The target is an HD domain-containing protein from Mesorhizobium.

Target sequence: MSIFYRAAKIAEQAHASQHDKTGGPYIDHCRRVVDAVETIDQKVVAYLHDVLEKSEGWSRAKLEEAGFGPTIAAAVDAMTRREGEDYFAFVRRAASNPLALPVKRADLADNIWQSKQIGASTAKYEEALRILDDEFTK

Starting binder, a 72-residue minibinder: DLDEIIVKYLDKFKNPDLTDEEVVQEFVNAKIDLIEYYKETGEITEKELIEIIKFLYTNLKWALKRRAKARQ

Every structure and binding outcome here was predicted by computer, and none was measured in an experiment.

## Candidate 1: D3->L

D3, in the binder's first helix, hydrogen-bonded to the target's S2 and to the backbone of I3 and F4, while resting against S2, F4 and I40. The D3->L variant was predicted to bind far worse and was dropped.

It had no reliable docked position. The target's I3 and F4 lie at the start of a helix, where backbone NH groups lack their usual partners. Aspartate probably capped that helix end, which leucine cannot do.

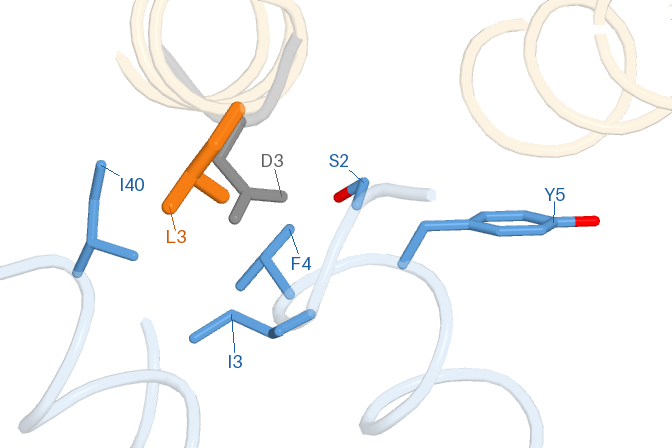
D3->L laid onto the earlier pose near target S2, I3, F4, Y5 and I40, with the old side chain gray, the new one orange and target residues blue. Dashes in these pictures mark polar contacts in a single prediction; the text follows the consensus of the predictions, so the two can differ.

## Candidate 2: E48->S and E51->Q

Both glutamates sat in the binder's third helix, where E48 had no consistent target contact and E51 only grazed the target's Y5. Adding E48->S and E51->Q was expected to make binding much weaker, so neither was kept.

No convincing complex emerged, which such sparse contacts do not explain. Losing two negative charges may have mattered, but the edits were not tested separately.

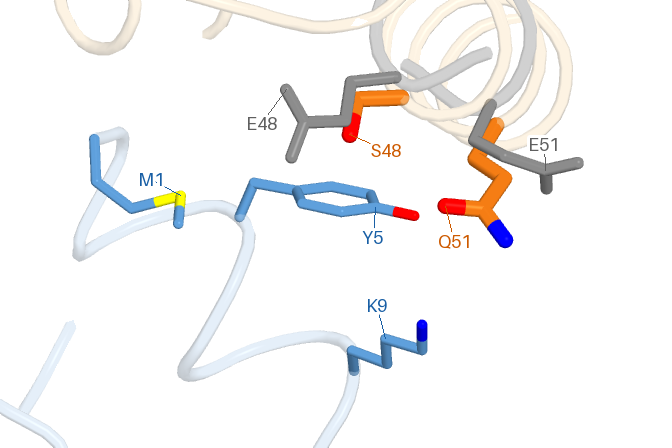
E48->S and E51->Q with target M1, Y5 and K9.

## Candidate 3: F55->L

The binder's F55, in the third helix, lay against the target's F4, Y5 and A8. Set against the starting design, the F55->L variant was a far weaker predicted binder and was discarded.

Leucine still reached F4 and Y5 but lost A8. The binder's E51 settled against Y5, while its D3 and V7 lost their packing on F4. The smaller side chain seems to have covered this hydrophobic patch less well, disturbing its neighbors too.

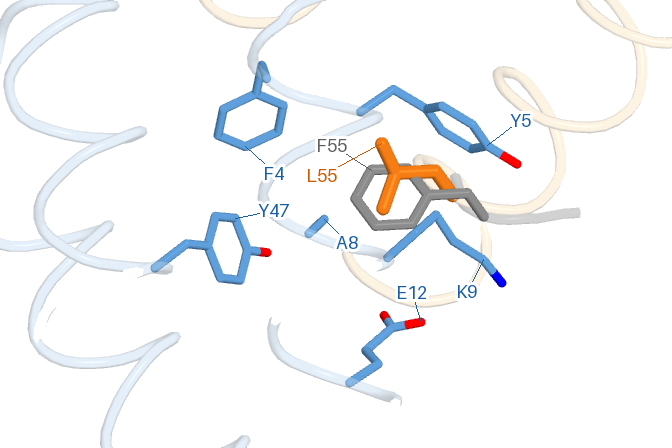
F55->L with target F4, Y5, A8, K9, E12 and Y47.

## Candidate 4: D3->I and F55->Y

This candidate changed the binder's D3, which bonded to the target's helix end, and F55, which covered F4, Y5 and A8. Together, D3->I and F55->Y sharply weakened predicted binding, and the starting design stayed in place.

The binder's placement became uncertain. Isoleucine, like leucine, has no side-chain hydrogen-bond acceptor, which could account for the result by itself. We therefore learn little about tyrosine at position 55.

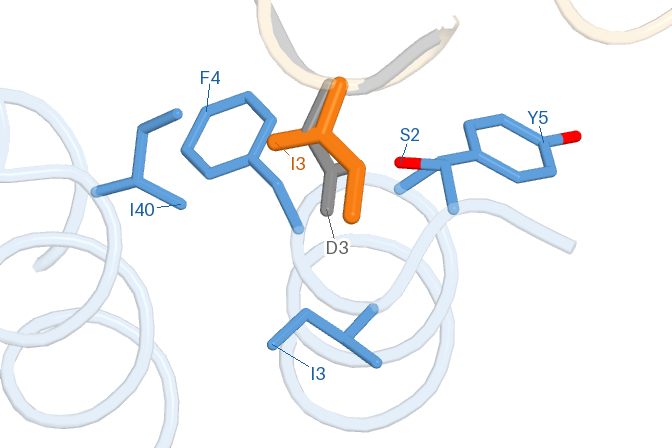
D3->I laid onto the earlier pose, with target S2, I3, F4, Y5 and I40.

## Candidate 5: L56->V and K65->R

The binder was changed by L56->V and K65->R, at third-helix positions with no lasting target contact. Predicted binding improved, and this became the best design so far, with both edits carried forward.

Neither new residue made steady contact either, so the interface offers no direct explanation. A change in the binder's own packing or helix stability is possible, and neither edit can be credited alone.

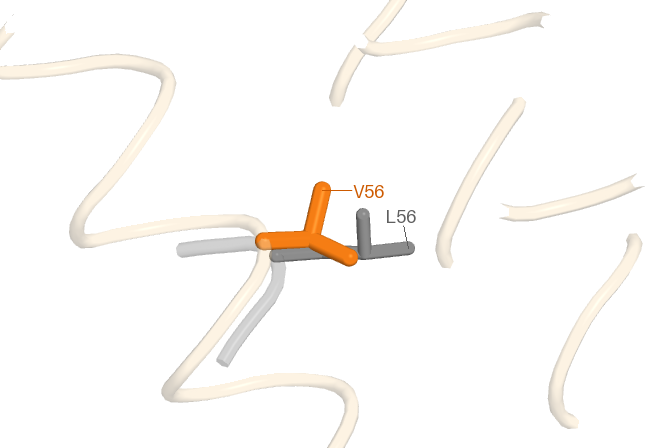
L56->V, with no target residue close enough to be drawn.

## Candidate 6: I52->Q

The binder's I52, in the third helix, rested on the target's Y5. I52->Q left it a much weaker binder in the prediction and was not kept.

Glutamine still touched Y5. Elsewhere, the binder's E48 met the target's M1, D3 lost its packing on F4, and W62 switched its hydrogen bond from the target's D28 to D35. A polar amide is probably a poorer partner for the tyrosine ring than a branched hydrocarbon, even when the contact survives.

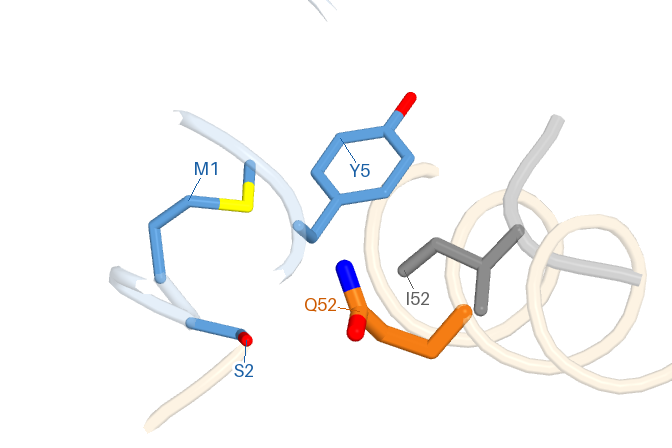
I52->Q with target M1, S2 and Y5.

## Candidate 7: D3->V and N59->D

The binder's D3 held the target's helix end, while N59, in the third helix, only brushed the target's R31 and Y47. The variant with D3->V and N59->D was dropped, as it was predicted to bind far worse than the best design so far.

It found no dependable binding position. Aspartate near R31 might look attractive, but any benefit could have been masked by valine's inability to hydrogen-bond through its side chain at position 3.

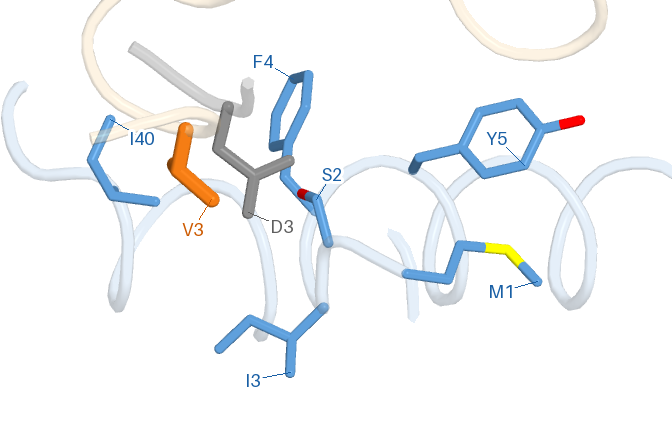
D3->V with target M1, S2, I3, F4, Y5 and I40.

## Candidate 8: D3->L

D3->L was now tried in the binder carrying V56 and R65, where D3 still bonded to the target's S2 and the backbone of I3 and F4. The edit was expected to make binding far weaker and was rejected.

Once more the complex could not be placed with confidence. The improvements elsewhere apparently did not make up for losing the helix cap.

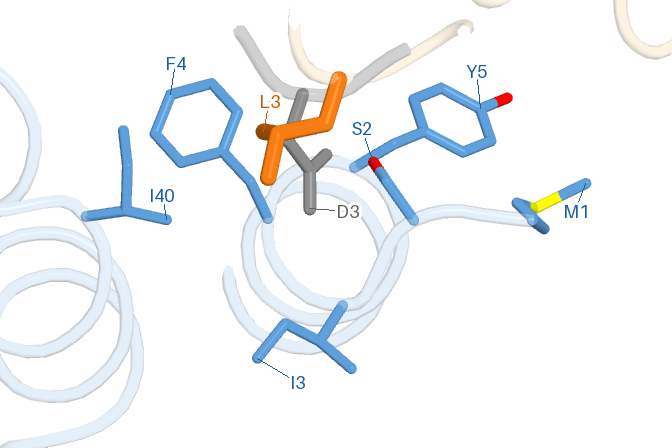
D3->L with target M1, S2, I3, F4, Y5 and I40.

## Candidate 9: V7->T and R66->N

V7, in the binder's first helix, touched the target's F4, I40 and K43. R66, in the third, lay against the target's R32 and formed a salt bridge with D35. Compared with the best design so far, the variant with V7->T and R66->N was a much weaker predicted binder and was set aside.

Threonine kept only F4, and asparagine hardly reached D35. The binder also lost D11's salt bridge to K43 and D3's packing on F4, though E48 met M1. Either a more polar position 7 or the missing charge at 66 could be responsible.

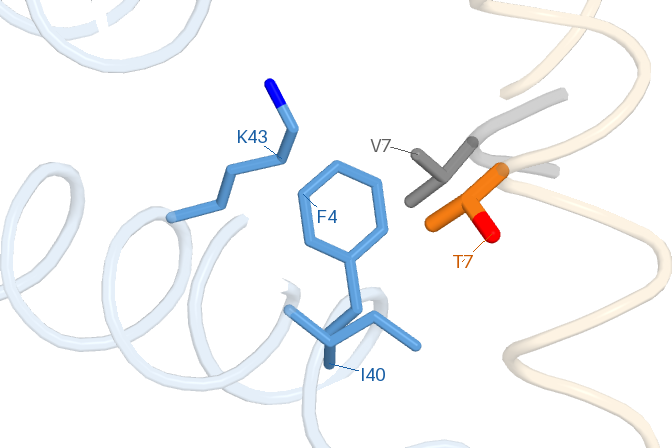
V7->T with target F4, I40 and K43.

## Candidate 10: D1->S and I52->N

The binder's D1, at the tip of the chain, had no regular target contact, whereas I52 sat on the target's Y5. D1->S with I52->N greatly weakened modelled binding, and neither was retained.

No trustworthy docking remained. Position 52 is the likelier cause, since a polar amide there had already fared badly alone, though a contribution from D1->S cannot be excluded.

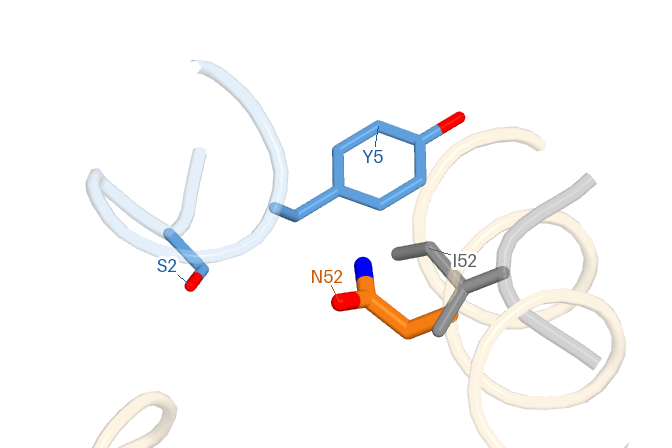
I52->N with target S2 and Y5.

## Candidate 11: I6->L

The edit I6->L changed a first-helix binder residue that leaned on the target's F4. Stronger predicted binding followed, and the edit joined V56 and R65 in the best design so far.

Leucine kept F4 and reached Y5 as well. It has the same atoms as isoleucine but branches farther from the backbone, which probably let it fit against both rings. Leucine is also generally more comfortable in a helix.

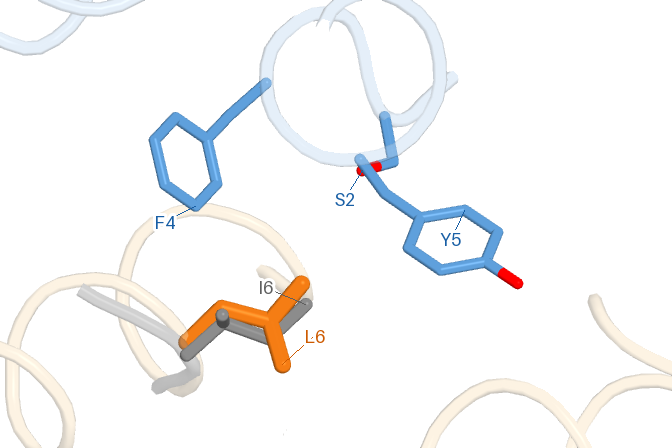
I6->L with target S2, F4 and Y5.

## Candidate 12: N59->L

The binder's N59 had only glancing contact with the target's R31 and Y47. N59->L left it about as good a binder by prediction, so N59 stayed.

Leucine skimmed the same residues, suggesting that this position sat too far out for a hydrophobic side chain of that size to help. The salt bridge between binder D11 and target K43 disappeared with no evident net cost.

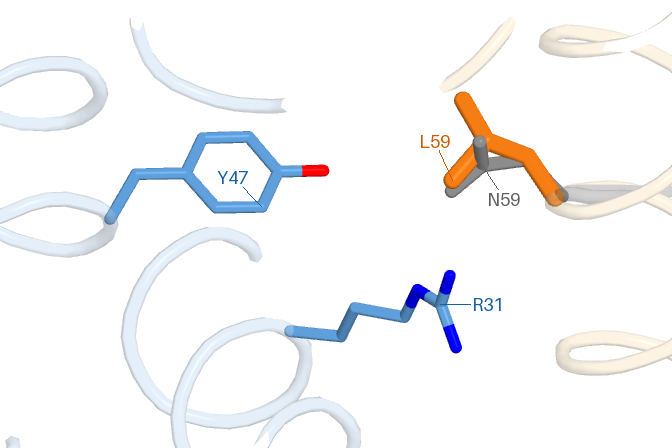
N59->L with target R31 and Y47.

## Candidate 13: D3->N and L10->G

The binder's D3 bonded to the target's S2 and the backbone of I3, F4 and Y5, while L10, two turns along, packed against F4. The variant with D3->N and L10->G was predicted to bind far worse and was dropped.

The binder docked differently, with N3 bonding to the target's N97 and the backbone of A74, and G10 making no stable contact. Glycine removes the side chain that met F4 and tends to destabilize helices, making it a plausible cause, though this pair alone cannot establish that.

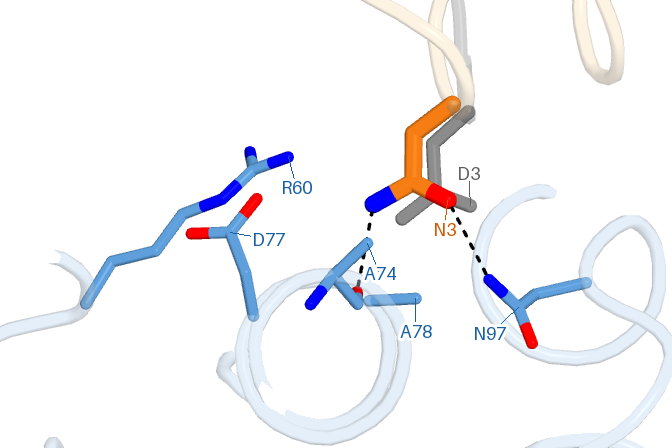
D3->N with the old binder laid onto the new pose, near target R60, A74, D77, A78 and N97.

## Candidate 14: K14->Y and W62->L

The binder's K14 touched the target's D35 and bonded to its backbone, but also sat near the like-charged K43. W62, in the third helix, spread across the target's R31, R32 and D35. Adding K14->Y and W62->L was expected to loosen binding greatly, and both were left behind.

Tyrosine touched D35 without the hydrogen bond, and leucine only just reached D28. The binder's R66 also ended up near the positive R32. Losing the broad aromatic surface may have hurt, but so may losing the lysine's bond.

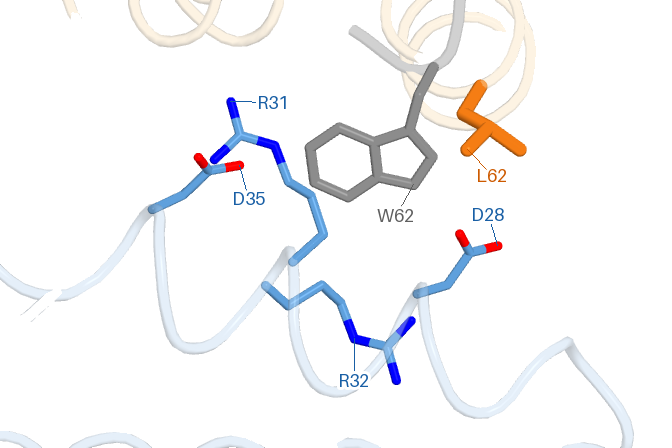
W62->L with target D28, R31, R32 and D35.

## Candidate 15: F55->L

F55->L was tried again, now with L6 in the binder and F55 still covering the target's F4, Y5 and A8. Against the best design so far, it was a far weaker predicted binder, so F55 remained.

This time leucine held Y5 and A8 but lost F4. The binder's E48 and E51 gained contact with M1 and Y5 respectively, while D3's packing on F4 and L6's on Y5 were lost. In both attempts, leucine seemed too small to span the patch.

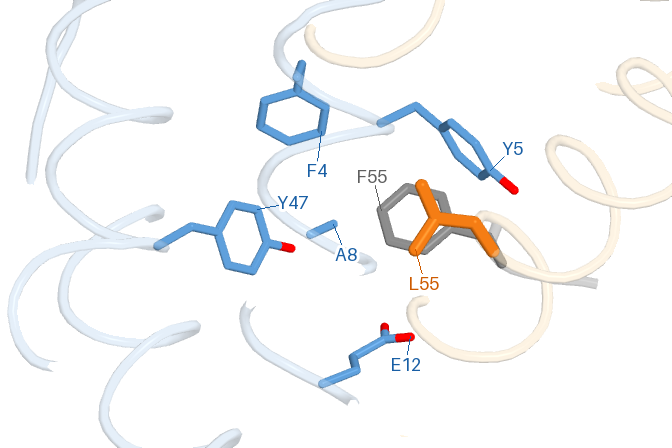
F55->L with target F4, Y5, A8, E12 and Y47.

## Candidate 16: W62->R

The binder's W62 lay over the target's R31, R32 and D35. W62->R severely weakened predicted binding and was not adopted.

Arginine touched D28 and R31 and formed a salt bridge with D28, but that placed its positive charge beside R31. On this surface of mixed charges, repulsion and the loss of a flat aromatic face probably outweighed the new bridge.

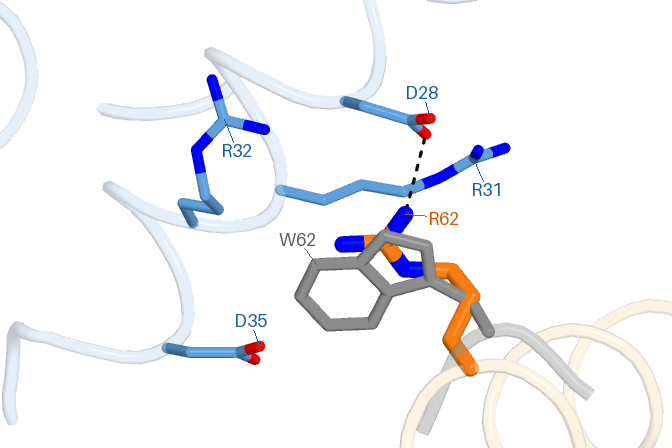
W62->R with target D28, R31, R32 and D35.

## Candidate 17: V7->A

The binder was changed by V7->A, trimming a side chain that touched the target's F4 and K43. The computed result was a large loss of binding, and V7 was kept.

Alanine lost both contacts and only grazed I40. The binder's D3 and L6 lost their packing on F4 and Y5 respectively, though E48 met M1. Valine's hydrophobic bulk probably helped seat the first helix, which would also fit the earlier threonine result.

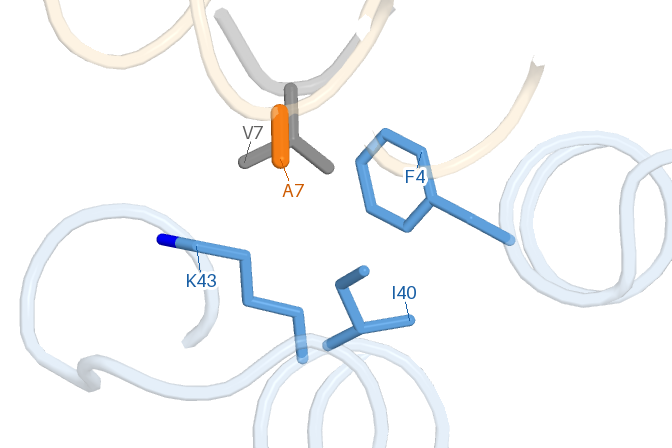
V7->A with target F4, I40 and K43.

## Candidate 18: W62->F

W62->F replaced the binder's tryptophan over the target's R31, R32 and D35 with a smaller ring. It left the design a stronger predicted binder and was carried into the best design so far.

Phenylalanine packed against D28, R31 and R32. The binder's K69 gained contact with the target's W113, while D3 lost its hydrogen bond to S2. Unlike leucine or arginine, phenylalanine retains an aromatic face, well suited to lying against arginine side chains, and its compact ring may have fitted better than tryptophan's.

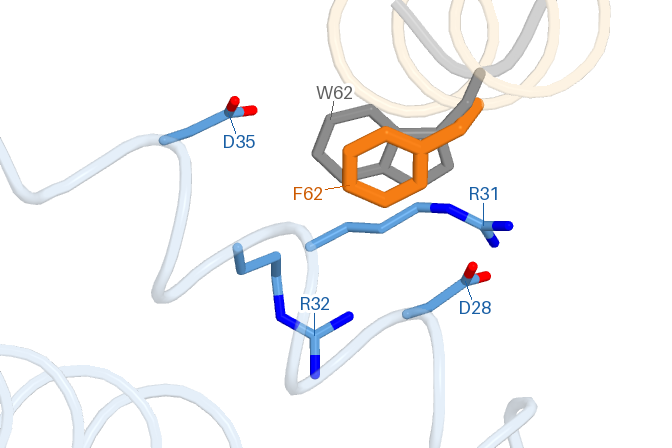
W62->F with target D28, R31, R32 and D35.

## Candidate 19: D3->N

The binder's D3 now touched the target's S2 and F4 and bonded to the backbone of I3, F4 and Y5. The D3->N variant brought no clear gain or loss in predicted binding, so D3 stayed.

Asparagine bonded to S2 and the backbone of I3 and F4, and touched I40. The binder's E48 and I52 met M1, L6 lost Y5, and R65 came near the like-charged R31. Position 3 therefore seems to need a hydrogen-bond acceptor more than a negative charge. This also points toward L10->G as the main problem in candidate 13.

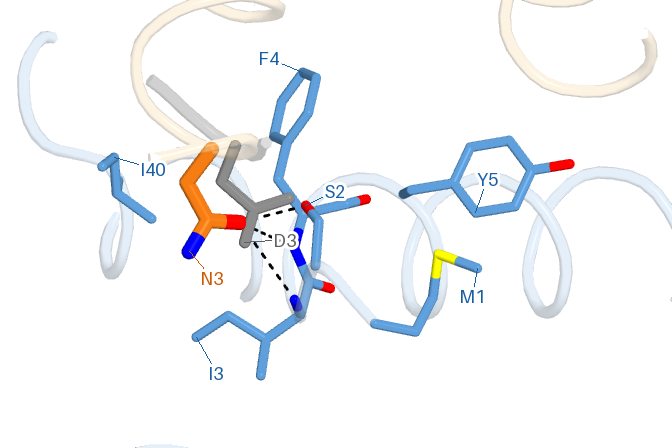
D3->N with target M1, S2, I3, F4, Y5 and I40.

## The overall best design

The best design was candidate 18, carrying I6->L, L56->V, W62->F and K65->R. It had a confidently modelled interface and was predicted to bind far better than the start.

Final sequence: DLDEILVKYLDKFKNPDLTDEEVVQEFVNAKIDLIEYYKETGEITEKELIEIIKFVYTNLKFALRRRAKARQ

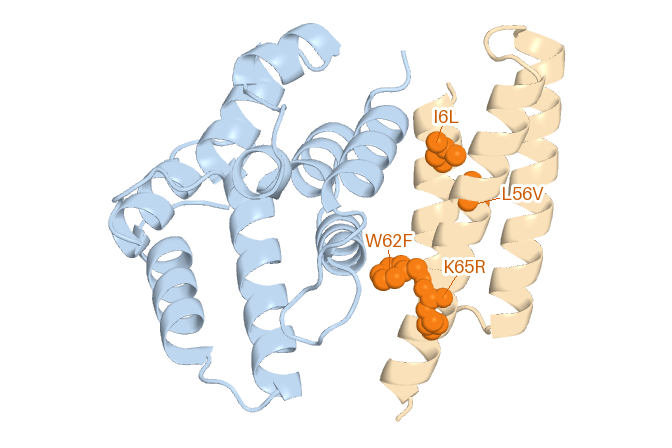
The whole final complex, with the target pale blue, the binder pale orange and side chains that differ from the start as orange spheres.

## What this target wants

The predictions favor a binder that caps the start of the target's first helix and surrounds its F4 and Y5. Binder position 3 does best with a short polar acceptor, aspartate or asparagine, while every hydrophobic replacement fared badly. Around the target's rings, the favored side chains are leucine at 6, valine at 7, isoleucine at 52 and phenylalanine at 55, and probably leucine at 10. Shrinking these or making them polar is best avoided.

At the charged patch formed by the target's D28, R31, R32 and D35, the predictions favor an aromatic residue at binder position 62, with phenylalanine ahead of tryptophan and arginine well behind. The binder's K14 and R66 both engage D35 and seem worth preserving, though each was changed only alongside another edit. Binder position 59 tolerated leucine without benefit.

Away from the closest contacts, the predictions favor V56 with R65, and keeping the E48 and E51 pair, for reasons the interface does not reveal.